# Reading a minibinder interface, side chain by side chain

The target is a DUF177 domain-containing protein from Paenibacillus, possibly just one domain of it.

Target sequence: MMRLHLKDLVQKGHAVQLQEDMPLDAAFAGRSDIVAHGPVHVELHAQHEDGIVKVGGTLAVDLELSCSRCLSHVRQKLELPFQEGFALQPVAGADPEEDIHVVNEDTVELAPFIEENVVVGLPYISLCQDDCQGLCPVCGANRNQHDCGCKQEKIDPRLAGLADFFKEQ

Starting binder: SREAQAYLIRRLLKQLRLQVEWAIRRSGRSEGEKERARRRFKAFWEKLKGIFEAIKGSERRLEAFIKVLRILLNPGRFRKLMRELMQ

Folding the sequences together gives this model.
Amino acid sequence: MMRLHLKDLVQKGHAVQLQEDMPLDAAFAGRSDIVAHGPVHVELHAQHEDGIVKVGGTLAVDLELSCSRCLSHVRQKLELPFQEGFALQPVAGADPEEDIHVVNEDTVELAPFIEENVVVGLPYISLCQDDCQGLCPVCGANRNQHDCGCKQEKIDPRLAGLADFFKEQ
Amino acid sequence: SREAQAYLIRRLLKQLRLQVEWAIRRSGRSEGEKERARRRFKAFWEKLKGIFEAIKGSERRLEAFIKVLRILLNPGRFRKLMRELMQ
């Protein structure tokens, strides 16, 4: 049970460790390229700091994926950092990058936040290896041996520049 | 909906930041090298946020940005990003 007693943490100032294996089947639903998944191994710590209960740690899950290029099954361990903040009332001047959740109850269930973090962290394209070139997703040609000229849809020029950001031309 | 797209983008940006910060922390590099990587990522991050602000009015562009962020989080592409940050 992944529940935090926010009022208690705020009042007493102690740290809490939370460790649980969660099935979280819903996080993997709708992904046909995820053939199987283990439980999500959750290791979190929580402590109150300056009006915010900060929850941090790691999520880990073993996945069996179907490669988008060659369709072979591949096993992958997904490890994700977790960082969420909770407050019983709005915090003036809070860092917008911290994304603090204001709750109006003395406790918070972490499972929905863990589920969301898993969903967001799932690989977008399942590959057996980084350099599997497989078949072109547009025309089916072997991209390692033939440049068929198929490109992704036209990309906003602002987005296109991200690939070269660090090349210093 | 643009509202749902914007929410997802914020969550993807957060995950990207967390994964980069975690990777830098675990890298085994000197503190000077880590600080350089953090400064380089901050510049990249500010560019990402600027693009997000510039495209908020277009569902098509927001959807494209979602795809870019998801690709950056794919293991192979993410390793490339980390190599670029740490060089």
């Amino acid at each position: 049970m992944m529940r935090l007693h926010l009022k208690d943490l705020v009042q007493k100032g102690h740290a809490v460790q939370l460790q649980e294996d969660m099935p979280l089947d819903a996080a993997f639903a709708g992904r046909s390229d995820i053939v199987a998944h283990g439980p999500v191994h959750v290791e979190l710590h929580a402590q109150h700091e300056d009006g915010i209960v900060k929850v941090g740690g790691t999520l880990a899950v073993d996945l069996e994926l179907s490669c988008s290029r060659c369709l072979s099954h591949v096993r992958q361990k997904l490890e994700l950092p977790f960082q969420e903040g909770f407050a019983l009332q709005p915090v003036a001047g809070a860092d917008p990058e911290e994304d603090i959740h204001v709750v109006n109850e003395d406790t918070v269930e972490l499972a929905p936040f863990i589920e969301e973090n898993v969903v967001v962290g799932l690989p977008y394209i399942s590959l057996c290896q980084d350099d599997c070139q497989g078949l072109c997703p547009v025309c089916g040609a072997n991209r390692n041996q033939h440049d068929c000229g198929c490109k992704q849809e036209k990309i906003d020029p602002r987005l296109a520049g991200l690939a070269d950001f660090f090349k210093e031309q | 909906s643009r509202e749902a797209q914007a929410y997802l983008i914020r969550r993807l940006l957060k995950q990207l930041r967390l994964q980069v910060e975690w990777a830098i922390r675990r890298s085994g590099r000197s503190e000077g090298e880590k600080e350089r990587a953090r400064r380089r990522f901050k510049a990249f991050w500010e560019k990402l946020k600027g693009i997000f602000e510039a495209i908020k009015g277009s569902e098509r562009r927001l959807e494209a940005f979602i795809k870019v962020l998801r690709i950056l989080l794919n293991p192979g592409r993410f390793r490339k990003l980390m190599r670029e940050l740490m060089q």

The binder has 87 residues in four helices. Helix 1 lies across the target's Pro81, Gln83 and Val120, with Arg11 reaching the acidic Glu84, Asp99 and Glu116. Helix 3 and the following loop meet the target's Tyr124 and Ile125, while helices 2 and 4 touch its C-terminal Phe166.

All structures and binding outcomes here are predictions from a modeled interface, not measurements. Each mutant is built on and compared with the reference, the best design so far.

## 1. Ile51 and Arg70

The pair p.Ile51Gln and p.Arg70Ile is predicted to be very damaging. Gln51 gains contact with the target's Leu162, and Ile70 packs against its Tyr124 as arginine did. These contacts don't explain the drop, though a polar glutamine may disturb the binder's own packing.

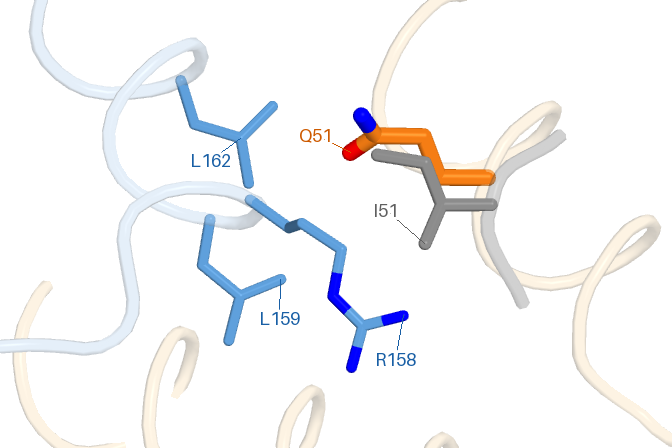
The p.Ile51Gln site, with the old side chain gray, the new one orange, and target Arg158, Leu159 and Leu162 blue. Throughout, dashed lines are the polar contacts of just the one model drawn; the text goes by what most predictions agree on, which may be fewer bonds.

## 2. Leu18 and Arg40

Together, p.Leu18Ile and p.Arg40Glu are predicted to be tolerated, with little change. The pose shifts, but isoleucine keeps leucine's contacts with target Pro81 and Gln83. Position 40 lets go of target Phe166, suggesting that contact is dispensable. The reference stays.

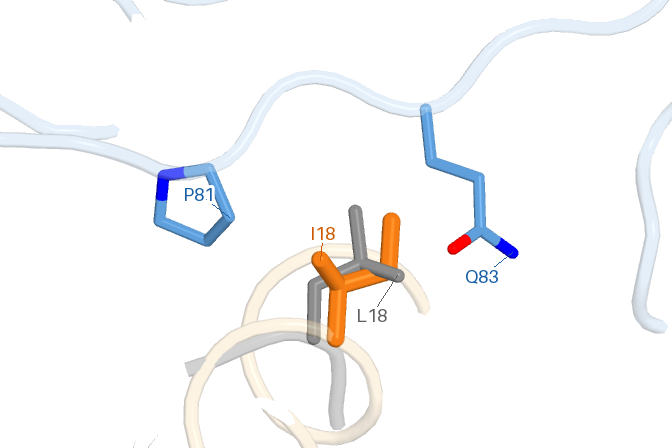
The p.Leu18Ile substitution beside target Pro81 and Gln83.

## 3. Phe65 and Leu73

With p.Phe65Ile and p.Leu73Phe, predicted binding is much weaker. Position 65 has no lasting target contact either way, and the bulkier Phe73 only grazes target Val120, Pro123 and Tyr124. The binder moves, and its Asn74 loses a hydrogen bond to the Tyr124 backbone and its packing on Ile125, a plausible cost.

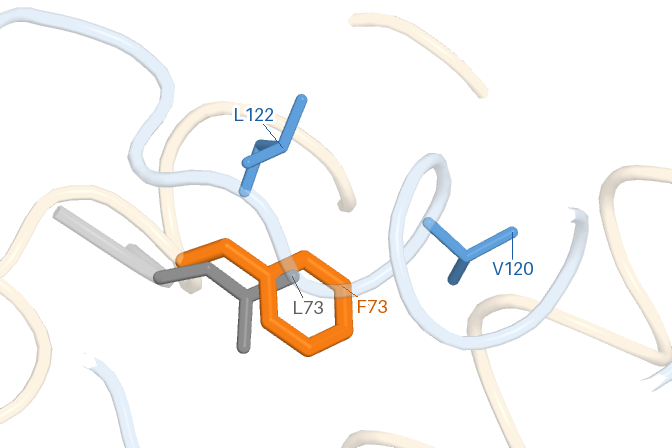
The p.Leu73Phe substitution near target Val120 and Leu122.

## 4. Trp45 and Leu81

Combining p.Trp45Tyr and p.Leu81Lys is predicted to be advantageous, giving a new reference. Tryptophan's hydrogen bond to target Glu97 fades to a light touch, and binder position 81 releases target Phe166. Lost contacts don't explain a gain, but the accompanying change of pose may contribute.

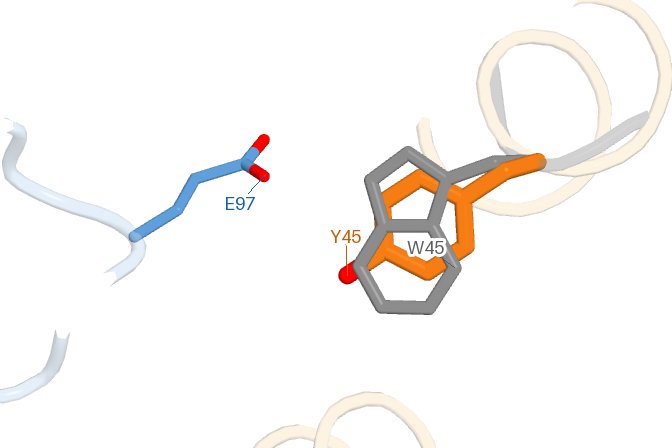
The p.Trp45Tyr substitution next to target Glu97.

## 5. Gln15

For p.Gln15Met, the predicted effect is positive. Glutamine only brushes the target in the reference, whereas methionine packs against its Pro81, Asn117 and Val120. A flexible, nonpolar chain probably suits this largely hydrophobic patch better than an amide does. Binder Pro75 also settles on target Pro123, and this mutant becomes the reference.

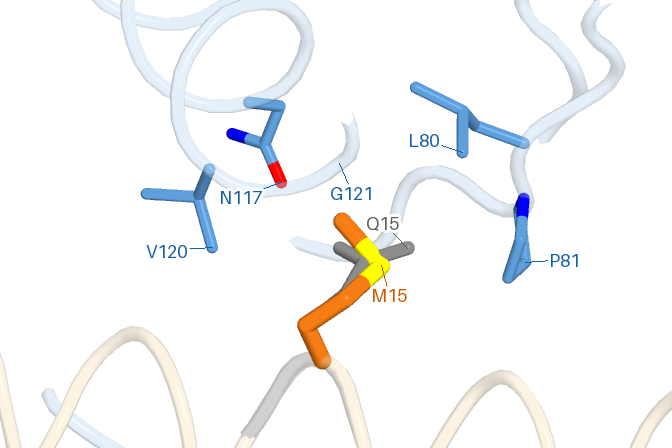
The p.Gln15Met substitution among target Leu80, Pro81, Asn117, Val120 and Gly121, with the old binder overlaid on the new pose.

## 6. Arg10, Trp22 and Ile51

A mutant carrying p.Arg10Asn, p.Trp22Ile and p.Ile51Trp is far less likely to bind, by the model. Trp22 covers target Thr58, Glu79, Leu80 and Pro81, while isoleucine reaches only Pro81. Positions 10 and 51 lose faint contacts, and binder Pro75 leaves target Pro123. Tryptophan at 51 could also crowd the binder's helices, so blame is uncertain.

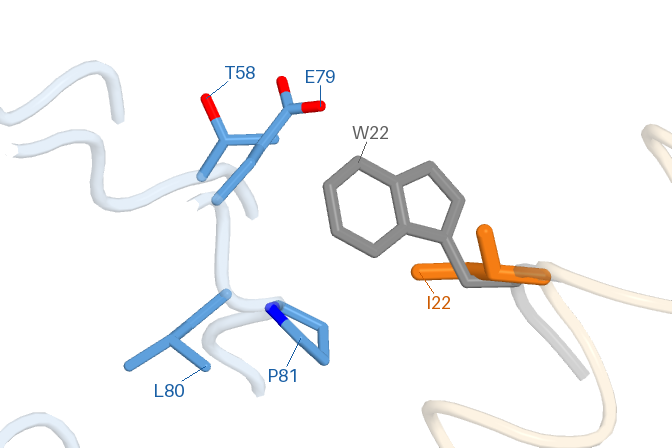
The p.Trp22Ile substitution facing target Thr58, Glu79, Leu80 and Pro81.

## 7. Lys49

The p.Lys49Tyr substitution leaves predicted binding about the same. Tyrosine still packs against target Glu97 but cannot form lysine's salt bridge, so that charge pair seems to add little. The reference keeps lysine.

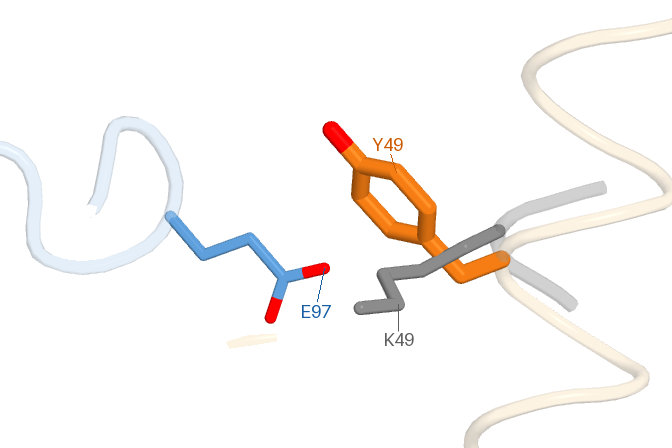
The p.Lys49Tyr substitution beside target Glu97.

## 8. Arg11, Val68 and Lys80

The set p.Arg11Ala, p.Val68His and p.Lys80Pro is strongly disfavored by the calculation. Alanine abandons the salt bridges to target Glu84, Asp99 and Glu116, and His68 loses valine's packing on target Leu162 and Phe166. The new proline may also strain helix 4. Any of these could contribute.

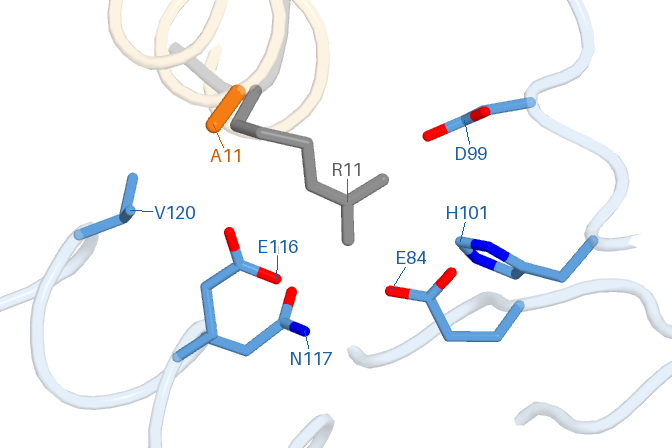
The p.Arg11Ala substitution facing target Glu84, Asp99 and Glu116.

## 9. Arg11

With p.Arg11Lys alone, predicted binding is weaker. Lysine still pairs with target Asp99 and Glu116 but misses Glu84. Charge alone seems insufficient: arginine's longer reach and broad guanidinium group probably let it span the whole acidic cluster.

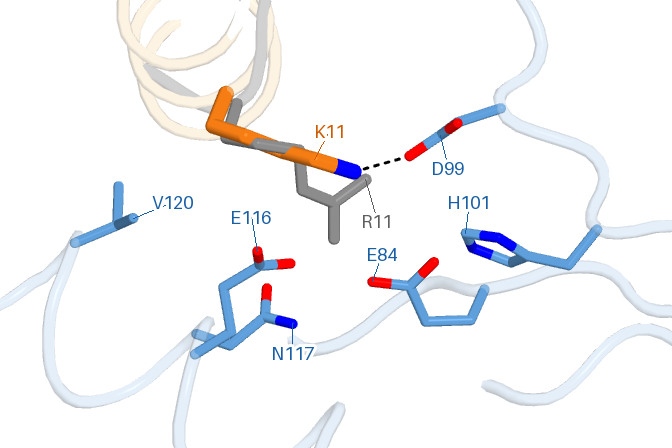
The p.Arg11Lys substitution facing target Glu84, Asp99 and Glu116.

## 10. Lys67

The model finds p.Lys67His roughly neutral. Lysine's packing against target Tyr124 gives way to a hydrogen bond with the same residue, apparently an even trade. The reference is unchanged.

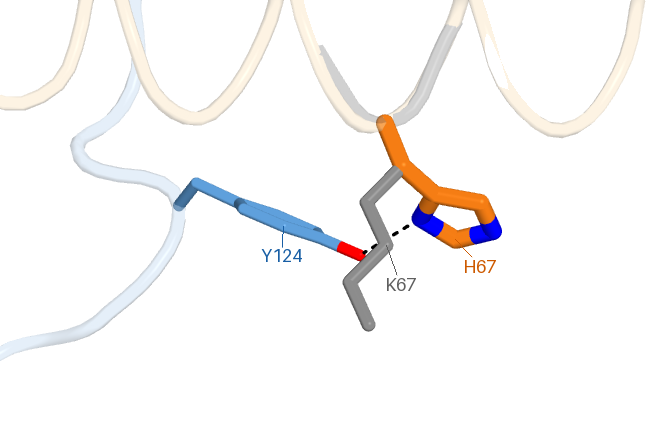
The p.Lys67His substitution beside target Tyr124.

## 11. Trp22, Phe44 and Ile55

With p.Trp22Met, p.Phe44Leu and p.Ile55Val, the binder is more likely to bind, by the model, and all are carried into the reference. Met22 retains only target Pro81, Leu44 gives up target Phe165, and position 55 stays off the interface. The contacts don't account for the gain, and no substitution can be singled out. Still, tryptophan's broad footprint, also lost in mutant 6, appears unnecessary.

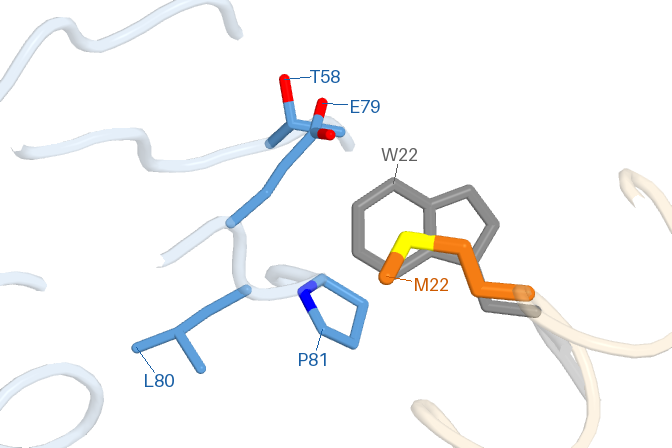
The p.Trp22Met substitution facing target Thr58, Glu79, Leu80 and Pro81.

## 12. Met22, Arg26 and Gly76

For p.Met22Tyr, p.Arg26Lys and p.Gly76His, the predicted effect is negative. Tyr22 adds packing on target Thr58 and a hydrogen bond to target Glu79, with which Lys26 keeps arginine's salt bridge. His76 reaches target Leu127, Gln129 and Asp130. Losses elsewhere may outweigh this: binder Met15 leaves target Pro81, and binder Arg17 and Arg79 lose salt bridges to Glu98 and Asp130.

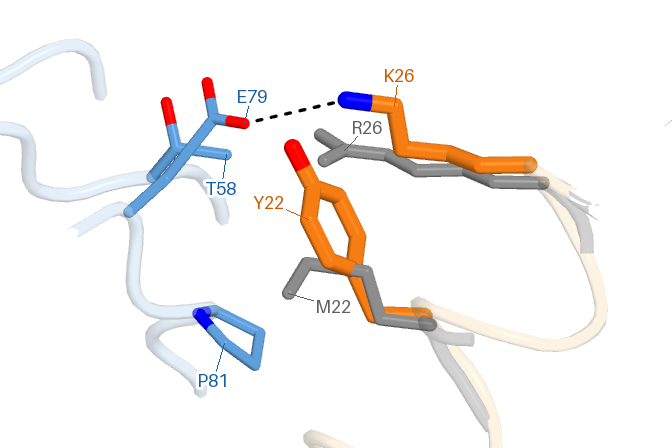
The p.Met22Tyr and p.Arg26Lys substitutions near target Thr58, Glu79 and Pro81.

## 13. Gln19 and Gly76

Introducing p.Gln19Asp and p.Gly76Val makes predicted binding far weaker. Asp19 still touches target Pro81 but brings negative charge toward an acidic target. Val76 packs on target Gln129 and Asp130, where glycine hardly makes contact. Meanwhile, binder Ile71 and Asn74 lose their hold on target Tyr124, suggesting that added bulk unsettles this region.

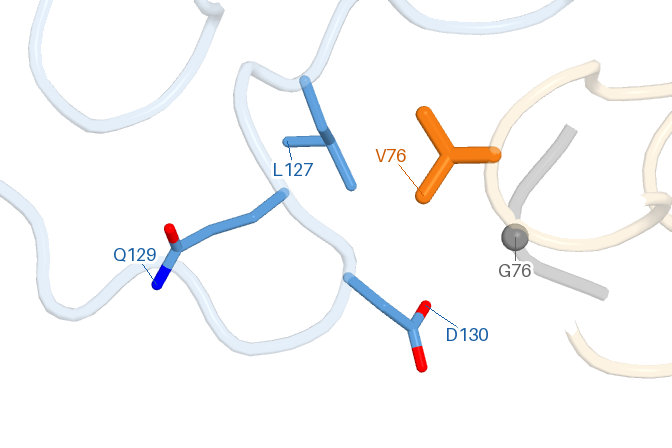
The p.Gly76Val substitution near target Leu127, Gln129 and Asp130.

## 14. Lys67 and Arg70

The calculation heavily disfavors p.Lys67Leu with p.Arg70Pro. Both positions keep their contact with target Tyr124, but the pose changes and binder Asn74 loses its hydrogen bonds to the backbone of Tyr124 and Ile125. Proline cannot donate a helical hydrogen bond, so it may distort helix 3 just before that loop.

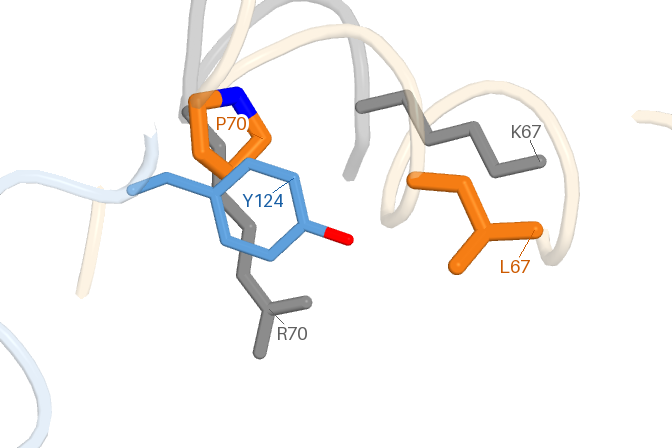
The p.Arg70Pro and p.Lys67Leu substitutions around target Tyr124.

## 15. Leu12, Gln19 and Arg79

The combination of p.Leu12Phe, p.Gln19Tyr and p.Arg79Gln is predicted to be damaging. Phe12 keeps leucine's contact with target Val120, and Tyr19 adds packing on target Leu80 and a hydrogen bond to its Glu79 backbone. The neutral Gln79 forfeits the salt bridge to target Asp130, a possible cause, though the larger rings could also fit poorly.

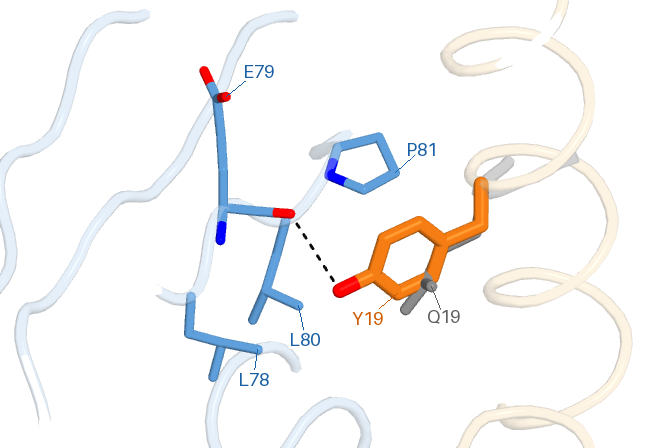
The p.Gln19Tyr substitution along target Leu78, Glu79, Leu80 and Pro81.

## 16. Tyr7, Arg11 and Pro75

With p.Tyr7Ala, p.Arg11His and p.Pro75Ala, the predicted effect is strongly negative. The alanines lose tyrosine's hydrogen bond to target Glu116 and proline's packing on target Pro123. His11 hydrogen-bonds to Glu116 but makes none of arginine's salt bridges. Being shorter and mostly uncharged, it is probably a poor partner for the acidic cluster.

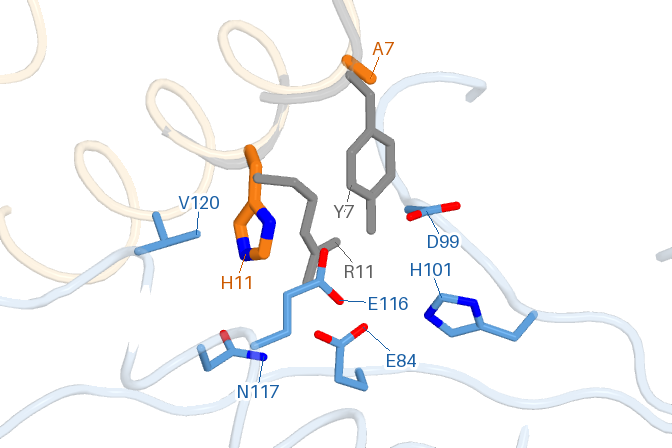
The p.Arg11His and p.Tyr7Ala substitutions facing target Glu84, Asp99 and Glu116.

## 17. Met15

On its own, p.Met15Phe is predicted to be highly damaging. The ring keeps target Pro81 and Val120 and adds Leu80 and Gly121, but loses Asn117. Hydrophobicity is apparently not enough: a rigid ring may wedge into a space that methionine can bend to fit.

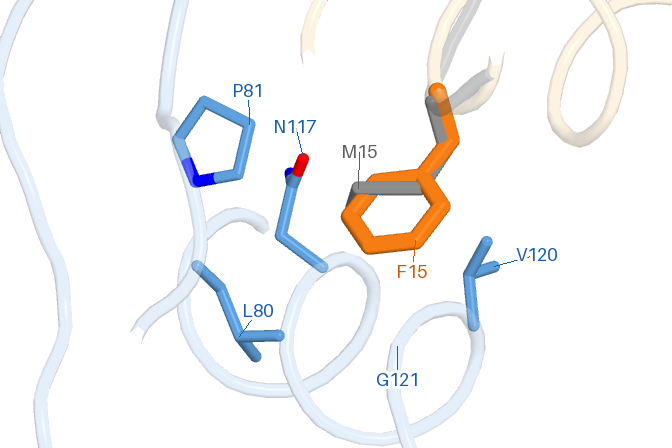
The p.Met15Phe substitution among target Leu80, Pro81, Asn117, Val120 and Gly121.

## What this target wants

The best design is mutant 11, which carries p.Gln15Met, p.Trp22Met, p.Phe44Leu, p.Trp45Tyr, p.Ile55Val and p.Leu81Lys. Its predicted binding is much stronger than the starting design's, and its interface is modeled with confidence.

Final binder: SREAQAYLIRRLLKMLRLQVEMAIRRSGRSEGEKERARRRFKALYEKLKGIFEAVKGSERRLEAFIKVLRILLNPGRFRKKMRELMQ

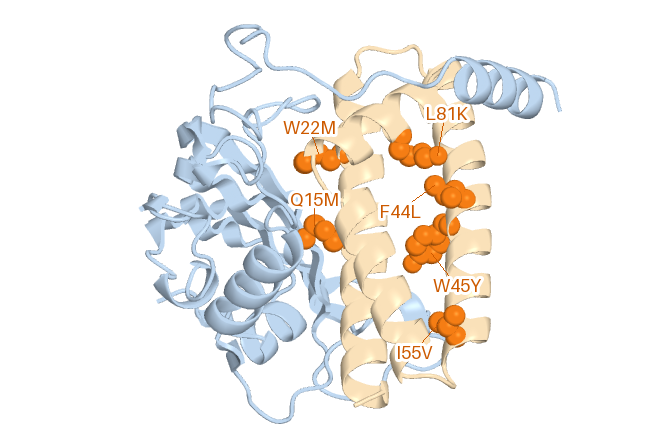
The final complex, with the target pale blue, the binder pale orange, and side chains that differ from the start as orange spheres.

Single substitutions give the clearest lessons, both on helix 1. The predictions favor arginine at 11 for the target's Glu84, Asp99 and Glu116, and flexible, nonpolar methionine at 15 for its Pro81, Asn117 and Val120. Around them, binder Tyr7 and Lys14 supply polar contacts, while Leu12, Leu18 and Met22 supply aliphatic packing.

With less certainty, the predictions favor keeping binder Asn74 bonded to the target's Tyr124 and Ile125 backbone, supported by Arg70, Ile71 and Pro75. They also lean toward small glycine at 76 and a positive charge at 79 for target Asp130. Positions 49 and 67 tolerate change, and steady packing on target Phe166 seems optional.

The calculations argue against shortening Arg11, placing phenylalanine at 15 and, more tentatively, putting proline inside a helix or adding contacts at the expense of existing ones.